The surface at issue here is a largely hydrophobic patch on the ProQ/FINO family protein from Thiothrix, formed by helices and the loops beside them and edged with basic residues. Proteins of this family are best known for binding RNA. The binder is a nanobody, a single antibody domain that meets its target mainly through three loops, CDR1, CDR2 and CDR3. Every structure, contact and effect on binding described below was computed by prediction models, not measured in a laboratory.

Target sequence: MNGFNVWLNFQPLALGIDKDLFKLVNDEQFPGGSKKVVQKVLKMHTRHGRYLAALVQGGERYQLEGVINGVVSEPERLWAAEKIKARQ
Starting nanobody sequence: QVQLVESGGGLVQAGDSLRLSCAASGRTISNYPMGWFRQALGKEREFVAVISSSGDMTYYTDSVKGRFTISRDNAKNTVYLQMNSLKPEDTAVYYCARFDITVSSSDGTSRLRLYWGQGTQVTVSS

Predicted complex (target, then binder):
């Protein structure tokens, strides 16, 4: 039973998370995938309303496995707030 | 645990349209990006399209842009691929997929995993 799932709970992700996701593309379980598809999937995730709300709230950033790696900065909080506002 | 069943394939002529459906059961798909891949005989399975969980973002491989449209109906737990202006080169088995990132409970490692359906054959004759 998995305890904490950073991705499914839309927790702020560590900077550089795209490099970690790119390593997963070479997994035998992602045939026909590419870095570009992974980039699009990540963009879809980080533009989700729950993710933007988590950035506005601030706090810790997480690696996929749950290890804390960084914090949400004030510029990032403001960026997320503007993204939420633009959706109105 | 999710089961994906594709349907709507068949034999058509170049220029025709087809609409593929992917019905999900066992688990909801509403929180996951969903996609379509295809595999022609003797070739690697290749990416076709992906749609965000809410349906507001899409991405297509270049060879199908403008001809194919991915959509979803989360209330019906179903994903669609509208295929217009079909060409012989579109002939393939089409697979629906759910995009997951999972963490293994045994060693804590992350994986990007696709859960696949059984596929539906699309054959486009000239």
């Amino acid at each position: 039973m998995n305890g904490f799932n950073v991705w499914l709970n839309f927790q702020p992700l560590a900077l550089g998370i795209d490099k970690d996701l790119f390593k997963l593309v070479n997994d035998e379980q992602f045939p026909g995938g590419s870095k570009k598809v992974v980039q699009k999937v990540l963009k879809m995730h980080t533009r989700h309303g729950r993710y933007l709300a988590a950035l506005v709230q601030g706090g810790e950033r997480y690696q996929l496995e749950g290890v804390i790696n960084g914090v949400v900065s004030e510029p990032e909080r403001l960026w997320a707030a503007e993204k939420i506002k633009a959706r109105q | 645990q999710v089961q994906l069943v594709e349907s709507g394939g068949g034999l058509v002529q170049a220029g025709d349209s087809l609409r593929l459906s992917c019905a999900a059961s066992g688990r909801t798909i509403s929180n996951y990006p969903m996609g379509w891949f295809r595999q022609a005989l003797g070739k690697e399975r290749e990416f076709v399209a992906v749609i965000s969980s809410s349906g507001d973002m899409t991405y297509y491989t270049d060879s199908v842009k403008g001809r194919f449209t991915i959509s979803r109906d989360n209330a019906k737990n179903t994903v669609y691929l509208q295929m217009n202006s079909l060409k012989p080169e579109d002939t393939a088995v089409y697979y629906c997929a759910r995009f997951d990132i999972t963490v293994s409970s045994s060693d804590g490692t992350s994986r990007l995993r696709l859960y696949w359906g059984q596929g539906t054959q699309v054959t486009v004759s000239s």

Residues are numbered sequentially along each chain shown, not by an antibody numbering scheme. In the starting model, CDR3 supplied much of the interface. Its Phe99 packed on the target's Phe30, Val37 and Val41; its Ile101 on the target's Trp7, Leu21 and Leu64; its Leu112 on the target's Leu24 and Phe30; and its Leu114 on the target's Phe30. Ser110 hydrogen-bonded to the target's Glu65. From CDR1, Tyr32 covered the target's Leu8. In CDR2, Val50, Ser52 and Met57 met the target's Met44, while Tyr59 lay against the target's Lys36 and Lys40.

The first variant, T58M/G108Y/L114Y, altered one CDR2 residue and two in CDR3. With these substitutions, the nanobody was predicted to form its complex about as readily as the starting design. The model chose a different pose. Gly108 had only grazed the target's Glu65, whereas Tyr108 packed on the target's Gln39, Leu42, Lys43 and Thr46. Tyr114 lost the contact that Leu114 had made with the target's Phe30, and residue 58 touched the target only lightly in either form. Contacts gained in one place may have offset those lost in another. The starting design remained the working design.

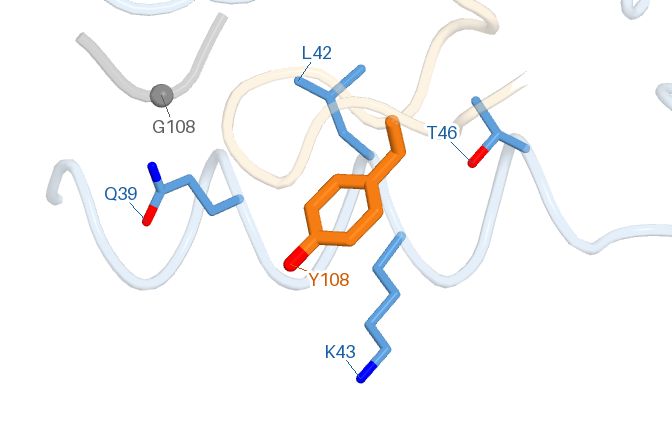
The target bound by the T58M/G108Y/L114Y variant, with the old binder laid onto the new pose and G108Y (old side chain gray, new orange) shown near target residues Gln39, Leu42, Lys43 and Thr46 (blue). The close-ups each come from a single predicted structure, whose polar contacts are dashed; the discussion ignores those that don't recur across predictions.

The next variant, S105T/L112W, changed two CDR3 residues. These substitutions probably left the binder holding the target more tightly, by the model's estimate. Leu112 had packed on the target's Leu24 and Phe30; Trp112 kept both, added the target's Leu21, Val25, Val38 and Val41, and hydrogen-bonded to the backbone of Leu21. The larger aromatic side chain probably suited this hydrophobic surface. Residue 105 made only slight contact before and after, though its share was not tested separately. Both substitutions entered the working design.

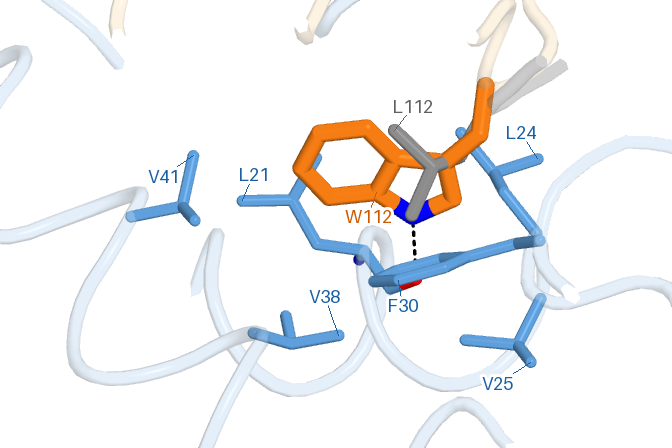
The target bound by the S105T/L112W variant, showing L112W beside target residues Leu21, Leu24, Val25, Phe30, Val38 and Val41.

Y32L/I101G/R113G then changed CDR1 and two points in CDR3. Once these were in the sequence, predicted affinity was far lower. Leu32 still packed on the target's Leu8, as Tyr32 had. Ile101 had packed on the target's Trp7, with its backbone hydrogen-bonded to the target's Asn5; Gly101 made only faint contacts. Arg113 had merely brushed the target's Gln29, and Gly113 lacked even that. Glycine has no side chain to bury, a likely weakness at position 101, although the three substitutions were not separated. The working design stayed as it was.

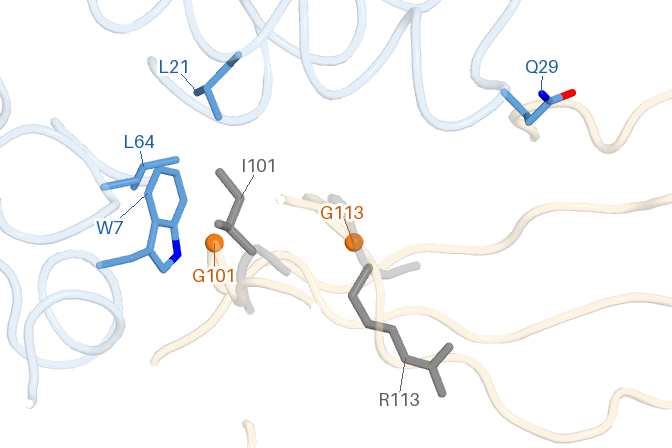
The target bound by the Y32L/I101G/R113G variant, showing I101G and R113G near target residues Trp7, Leu21, Gln29 and Leu64.

P33I/T102H/S110A combined a CDR1 substitution with two in CDR3. Where they were made, the binder's predicted affinity climbed by a large margin. Pro33 had hardly met the target, but Ile33 packed on the target's Val41, Met44 and His45. Ala110 gave up Ser110's hydrogen bond to the backbone of the target's Leu64, yet still packed on Leu64 and also on the target's Glu65. His102 had no steady contact. The added hydrophobic contact at position 33 may have helped, but the gain belongs to the set. All three substitutions were carried forward.

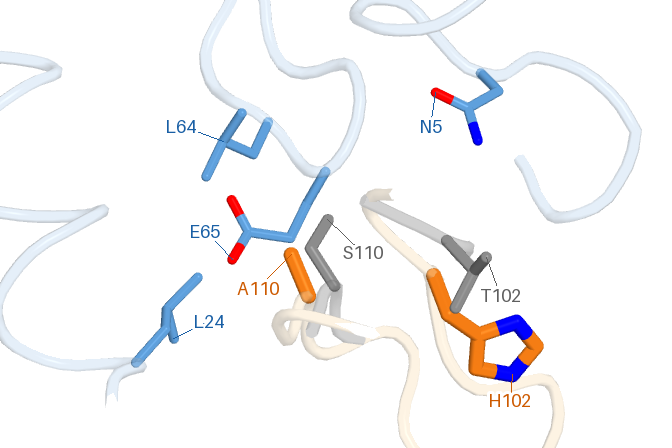
The target bound by the P33I/T102H/S110A variant, showing S110A and T102H near target residues Asn5, Leu24, Leu64 and Glu65.

I33V/W112L tested a smaller side chain in CDR1 and another in CDR3. The modelled complex was expected to form less readily than that of the working design. Val33 kept the target's Val41 and Met44 but lost His45. Leu112 kept only the target's Leu24 and Phe30 of Trp112's broad set, and lost the hydrogen bond to the backbone of Leu21. Both replacements offer less hydrophobic surface, which may explain the decline. Ile33 and Trp112 were retained.

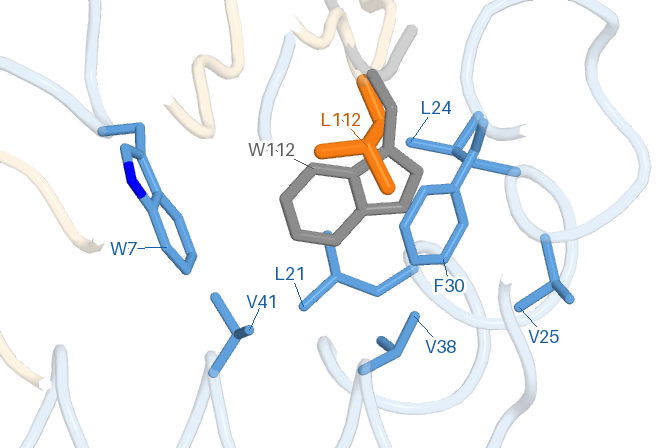
The target bound by the I33V/W112L variant, showing W112L near target residues Trp7, Leu21, Leu24, Val25, Phe30, Val38 and Val41.

F99L/L114F exchanged side chains at two CDR3 positions. It probably left the binder gripping the target more tightly, according to the prediction. Leu99 kept Phe99's contact with the target's Val41 but gave up Phe30. Phe114 kept Leu114's contact with the target's Phe30, added Gln29, and gained a hydrogen bond from its own backbone to Gln29. An aromatic side chain may pair better with the target's Phe30, though the two substitutions were not tested apart. Both joined the working design.

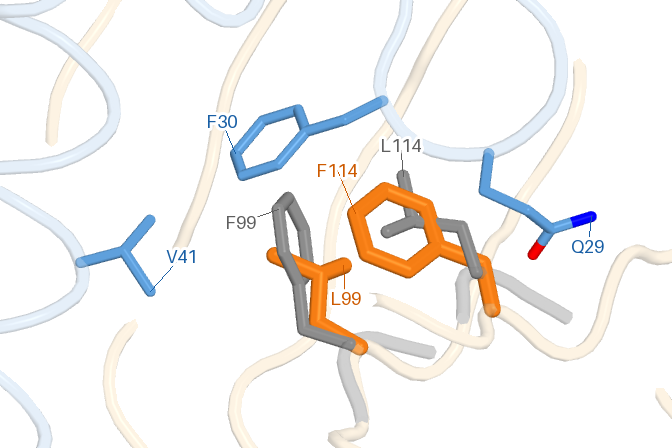
The target bound by the F99L/L114F variant, showing L114F and F99L near target residues Gln29, Phe30 and Val41.

I101A/A110Y changed two more CDR3 positions. Once it was made, predicted affinity was much lower. Tyr110 gained contact with the target's Asp20 and hydrogen bonds to Glu65 and the backbone of Leu64. Ala101, however, kept only the target's Trp7, losing Leu21 and the backbone hydrogen bond to Asn5. The short alanine probably filled its site poorly, and the new polar contacts did not compensate. The working design was unchanged.

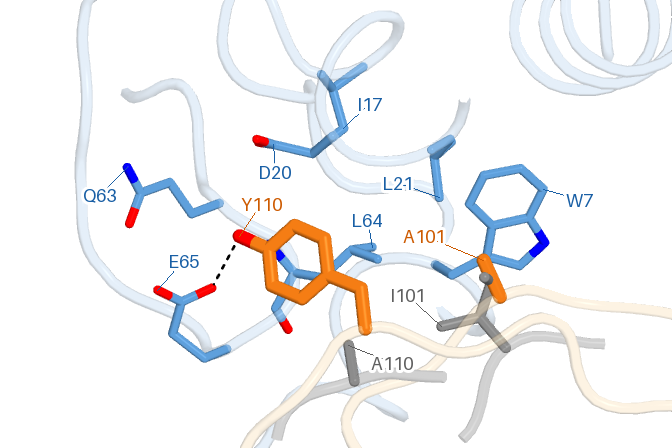
The target bound by the I101A/A110Y variant, showing both substitutions near target residues Trp7, Ile17, Asp20, Leu21, Gln63, Leu64 and Glu65.

N31R/W112L paired CDR1 with CDR3. Where these substitutions were made, predicted affinity slipped badly. In the working design, Asn31 hydrogen-bonded to the target's His48, and Trp112 spanned the target's Trp7, Leu21, Leu24, Val25, Phe30 and Val41. The model settled on no reliable pose for the variant, so its new contacts cannot be read. Losing tryptophan's large aromatic surface is one plausible cause. Neither substitution was kept.

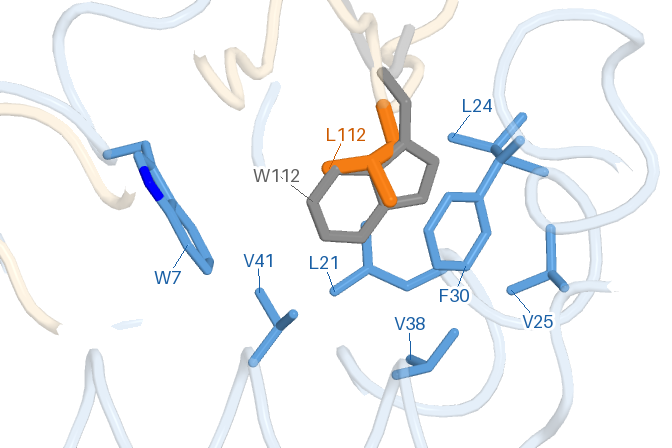
The target bound by the N31R/W112L variant, showing W112L near target residues Trp7, Leu21, Leu24, Val25, Phe30, Val38 and Val41.

N31L/F114Y again touched CDR1 and CDR3. The complex was predicted to form far less readily. Leu31 packed on the target's Arg50 in place of Asn31's hydrogen bond to His48. Tyr114 still packed on the target's Gln29 and Phe30 and added Pro31, but its backbone no longer hydrogen-bonded to Gln29. Exchanging polar asparagine for leucine may have cost a favorable interaction, though these contacts hardly account for so large a drop. The working design stood.

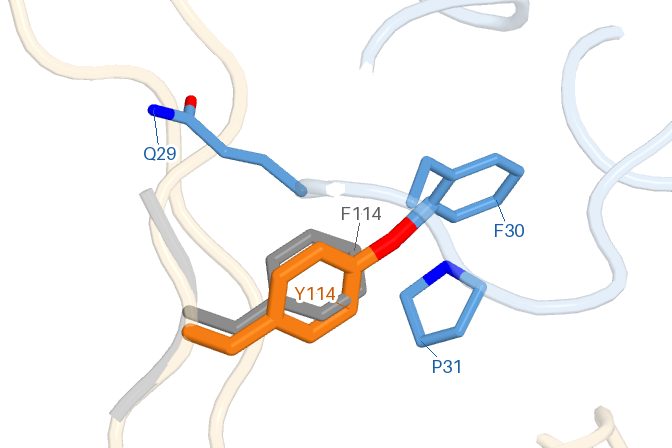
The target bound by the N31L/F114Y variant, showing F114Y near target residues Gln29, Phe30 and Pro31.

I51Y/L99V altered CDR2 and CDR3. It probably left the binder holding the target much less tightly, in the model's view. Ile51 had made only slight contact with the target's Met44, while Leu99 packed on the target's Val41. No dependable pose emerged, so the contacts do not show which substitution mattered. Bulky Tyr51 may have been hard to fit. Ile51 and Leu99 stayed.

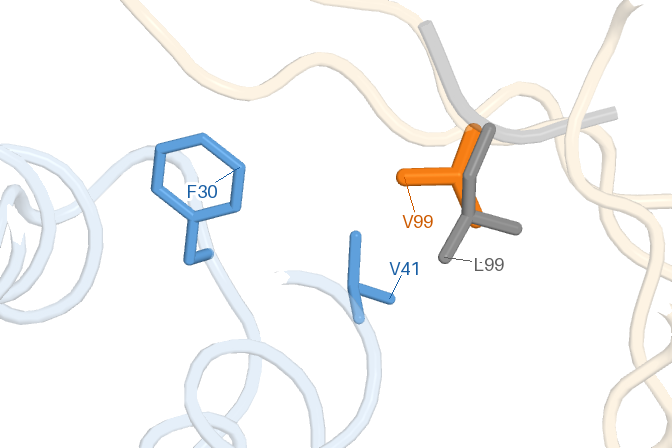
The target bound by the I51Y/L99V variant, showing L99V near target residues Phe30 and Val41.

Y32G/Y59M removed a tyrosine from each of CDR1 and CDR2. Once both were gone, predicted affinity was far lower. Tyr32 had packed on the target's Leu8, and Tyr59 on the target's Lys36, Val37 and Lys40. Here too the model gave no trustworthy placement. Gly32 has no side chain with which to cover Leu8, a likely part of the loss. Both tyrosines were retained.

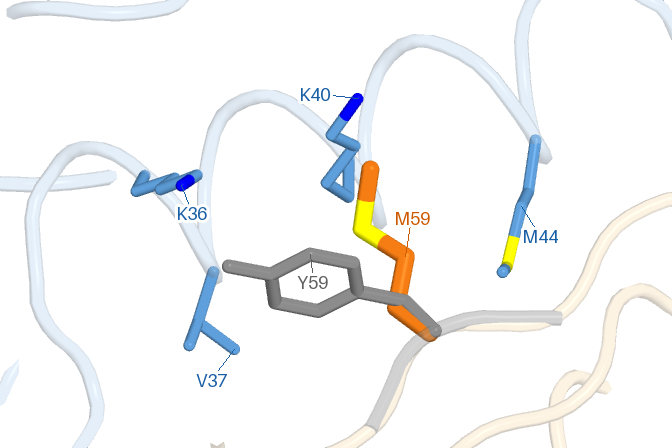
The target bound by the Y32G/Y59M variant, laid onto the earlier design's pose, showing Y59M near target residues Lys36, Val37, Lys40 and Met44.

T105H/A110W placed two larger side chains in CDR3. Where they were introduced, predicted affinity slipped. His105 gained packing on the target's Met1, Asn2 and Phe4 and hydrogen bonds to the backbones of Met1, Phe4 and Glu65; Thr105 had no steady contact. Trp110 kept the target's Leu64 and reached Asp20 and Leu21, but left Glu65. The contacts do not explain the decline, since more were gained than lost. Thr105 and Ala110 remained.

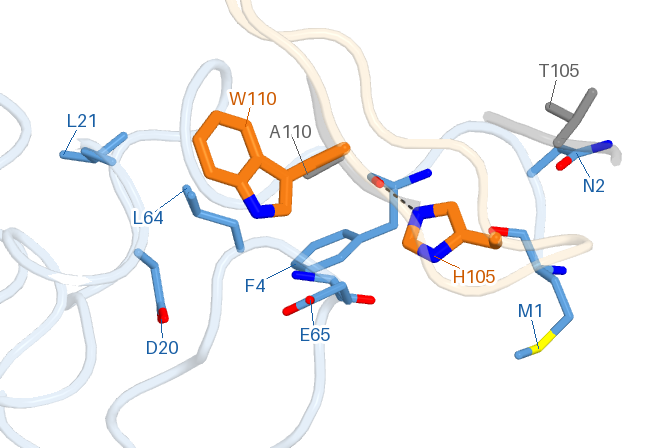
The target bound by the T105H/A110W variant, showing both substitutions near target residues Met1, Asn2, Phe4, Asp20, Leu21, Leu64 and Glu65.

S53T/F114I joined a small CDR2 substitution to one in CDR3. The complex was predicted to form less readily. Thr53 gained packing and a hydrogen bond at the target's His48, but Asn31 lost its own bond there. Ile114 kept the target's Phe30 while losing both contacts with Gln29. Without an aromatic ring, isoleucine may have been a poorer partner for Phe30. The working design kept Ser53 and Phe114.

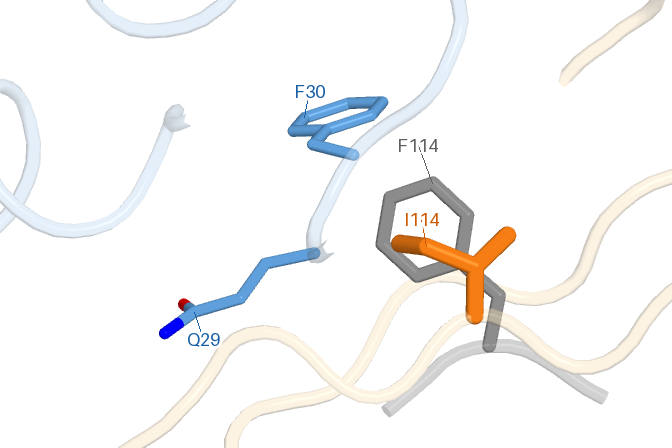
The target bound by the S53T/F114I variant, showing F114I near target residues Gln29 and Phe30.

A110V/W112L changed two nearby CDR3 residues. It probably left the binder far less tightly bound, by prediction. Ala110 had packed on the target's Leu64 and Glu65, beside the broad contacts of Trp112. The model found no convincing pose, so the separate effects are hidden, though the smaller surface of Leu112 may have contributed. Neither change was adopted.

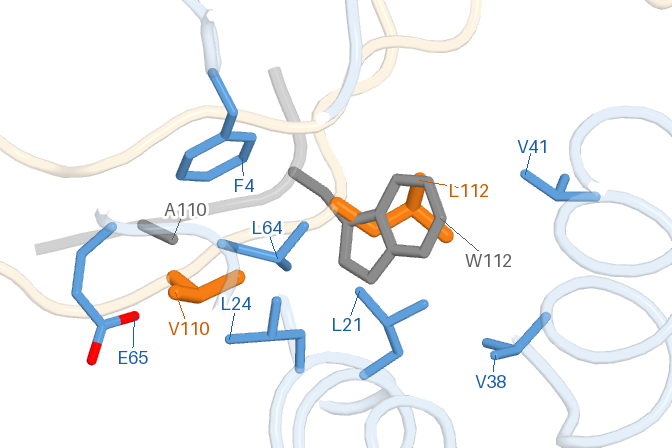
The target bound by the A110V/W112L variant, showing both substitutions near target residues Phe4, Leu21, Leu24, Val38, Val41, Leu64 and Glu65.

T58M/A110V combined CDR2 with CDR3. Once it was in the sequence, predicted affinity was far lower. Met58 touched the target's Met44 as lightly as Thr58 had, and Val110 still packed on the target's Leu64 and Glu65. Yet the pose shifted: Ile33 lost the target's His45, Leu99 lost Val41, and Ile101 lost its backbone hydrogen bond to Asn5. Valine's extra bulk may have disturbed the fit. Thr58 and Ala110 were kept.

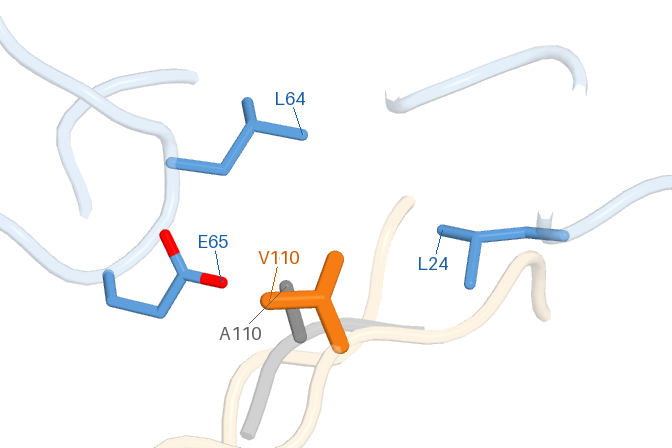
The target bound by the T58M/A110V variant, showing A110V near target residues Leu24, Leu64 and Glu65.

S52G/Y59F/I101F spanned CDR2 and CDR3. Where these were made, predicted affinity fell sharply. Gly52 only grazed the target's Met44, on which Ser52 had packed. Phe59 retained all of Tyr59's packing on the target's Lys36, Val37 and Lys40. Phe101 kept Ile101's contacts and added the target's Leu24 and Leu64. So large a loss is not explained by these contacts. The working design was left alone.

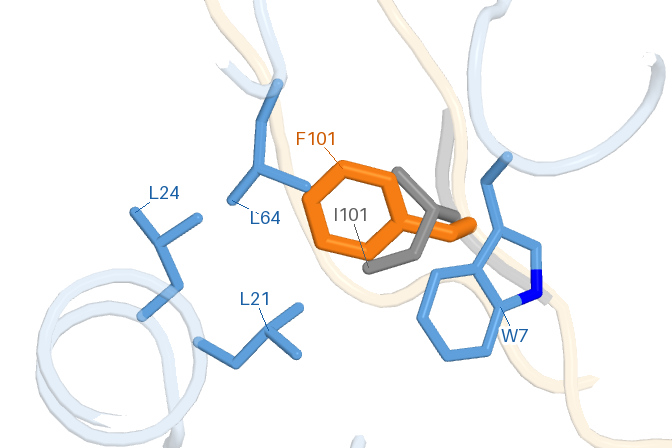
The target bound by the S52G/Y59F/I101F variant, showing I101F near target residues Trp7, Leu21, Leu24 and Leu64.

W112L/F114A reduced two aromatic CDR3 residues together. The complex was predicted to form far less readily. Leu112 packed on the target's Phe30, Val38 and Val41 but lost Trp7, Leu21, Leu24 and Val25, along with the hydrogen bond to Leu21's backbone. Ala114 kept the backbone hydrogen bond to the target's Gln29 and some packing on Phe30. The combined loss of aromatic surface probably mattered. Trp112 and Phe114 stayed in place.

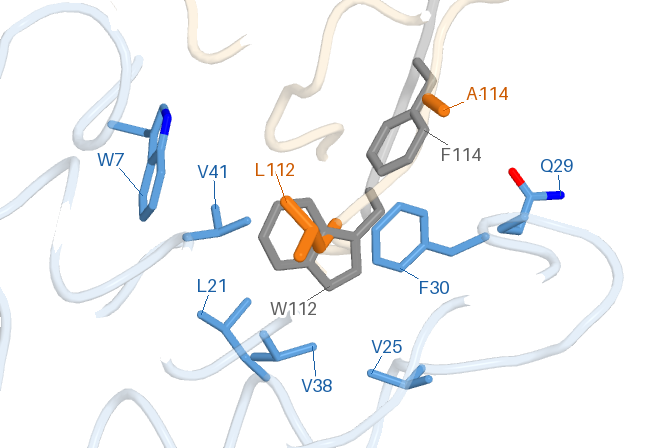
The target bound by the W112L/F114A variant, showing both substitutions near target residues Trp7, Leu21, Val25, Gln29, Phe30, Val38 and Val41.

The best design overall was therefore the one reached with F99L/L114F, built on the two earlier sets that were carried forward. It was predicted to bind far better than the starting design, and its modelled interface was confident.

Final nanobody sequence: QVQLVESGGGLVQAGDSLRLSCAASGRTISNYIMGWFRQALGKEREFVAVISSSGDMTYYTDSVKGRFTISRDNAKNTVYLQMNSLKPEDTAVYYCARLDIHVSTSDGTARWRFYWGQGTQVTVSS

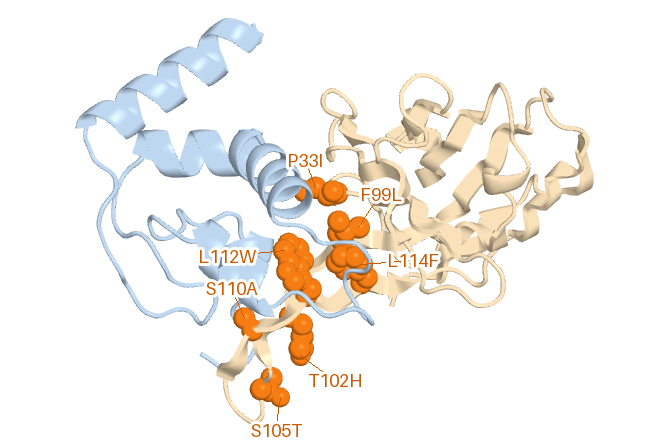
The whole final complex, with the target in pale blue, the binder in pale orange, and the side chains that differ from the start as orange spheres.

For this target, the predictions favor a binder whose CDR3 presents a broad hydrophobic surface. Position 112 carries much of it: tryptophan spans the target's Trp7, Leu21, Leu24, Val25, Phe30 and Val41, and every return to leucine, always with a partner, ranked lower. Position 114 seems to want phenylalanine against the target's Phe30 and Gln29; tyrosine, isoleucine and alanine brought no gain in their combinations. Position 101 favors isoleucine, since glycine, alanine and phenylalanine all appeared in much weaker variants. Position 110 favors small alanine over valine, tyrosine or tryptophan, even where the larger residues gained contacts.

Elsewhere, isoleucine at 33 suits the target's Val41, Met44 and His45, and leucine at 99 meets Val41. Asn31, Tyr32 and Tyr59 are best left alone on present evidence, with less certainty because their replacements always came with others. What to avoid is trimming the hydrophobic side chains at the center, adding bulk at 110, or counting contacts as proof of improvement. Testing these substitutions singly would show which of them matter most.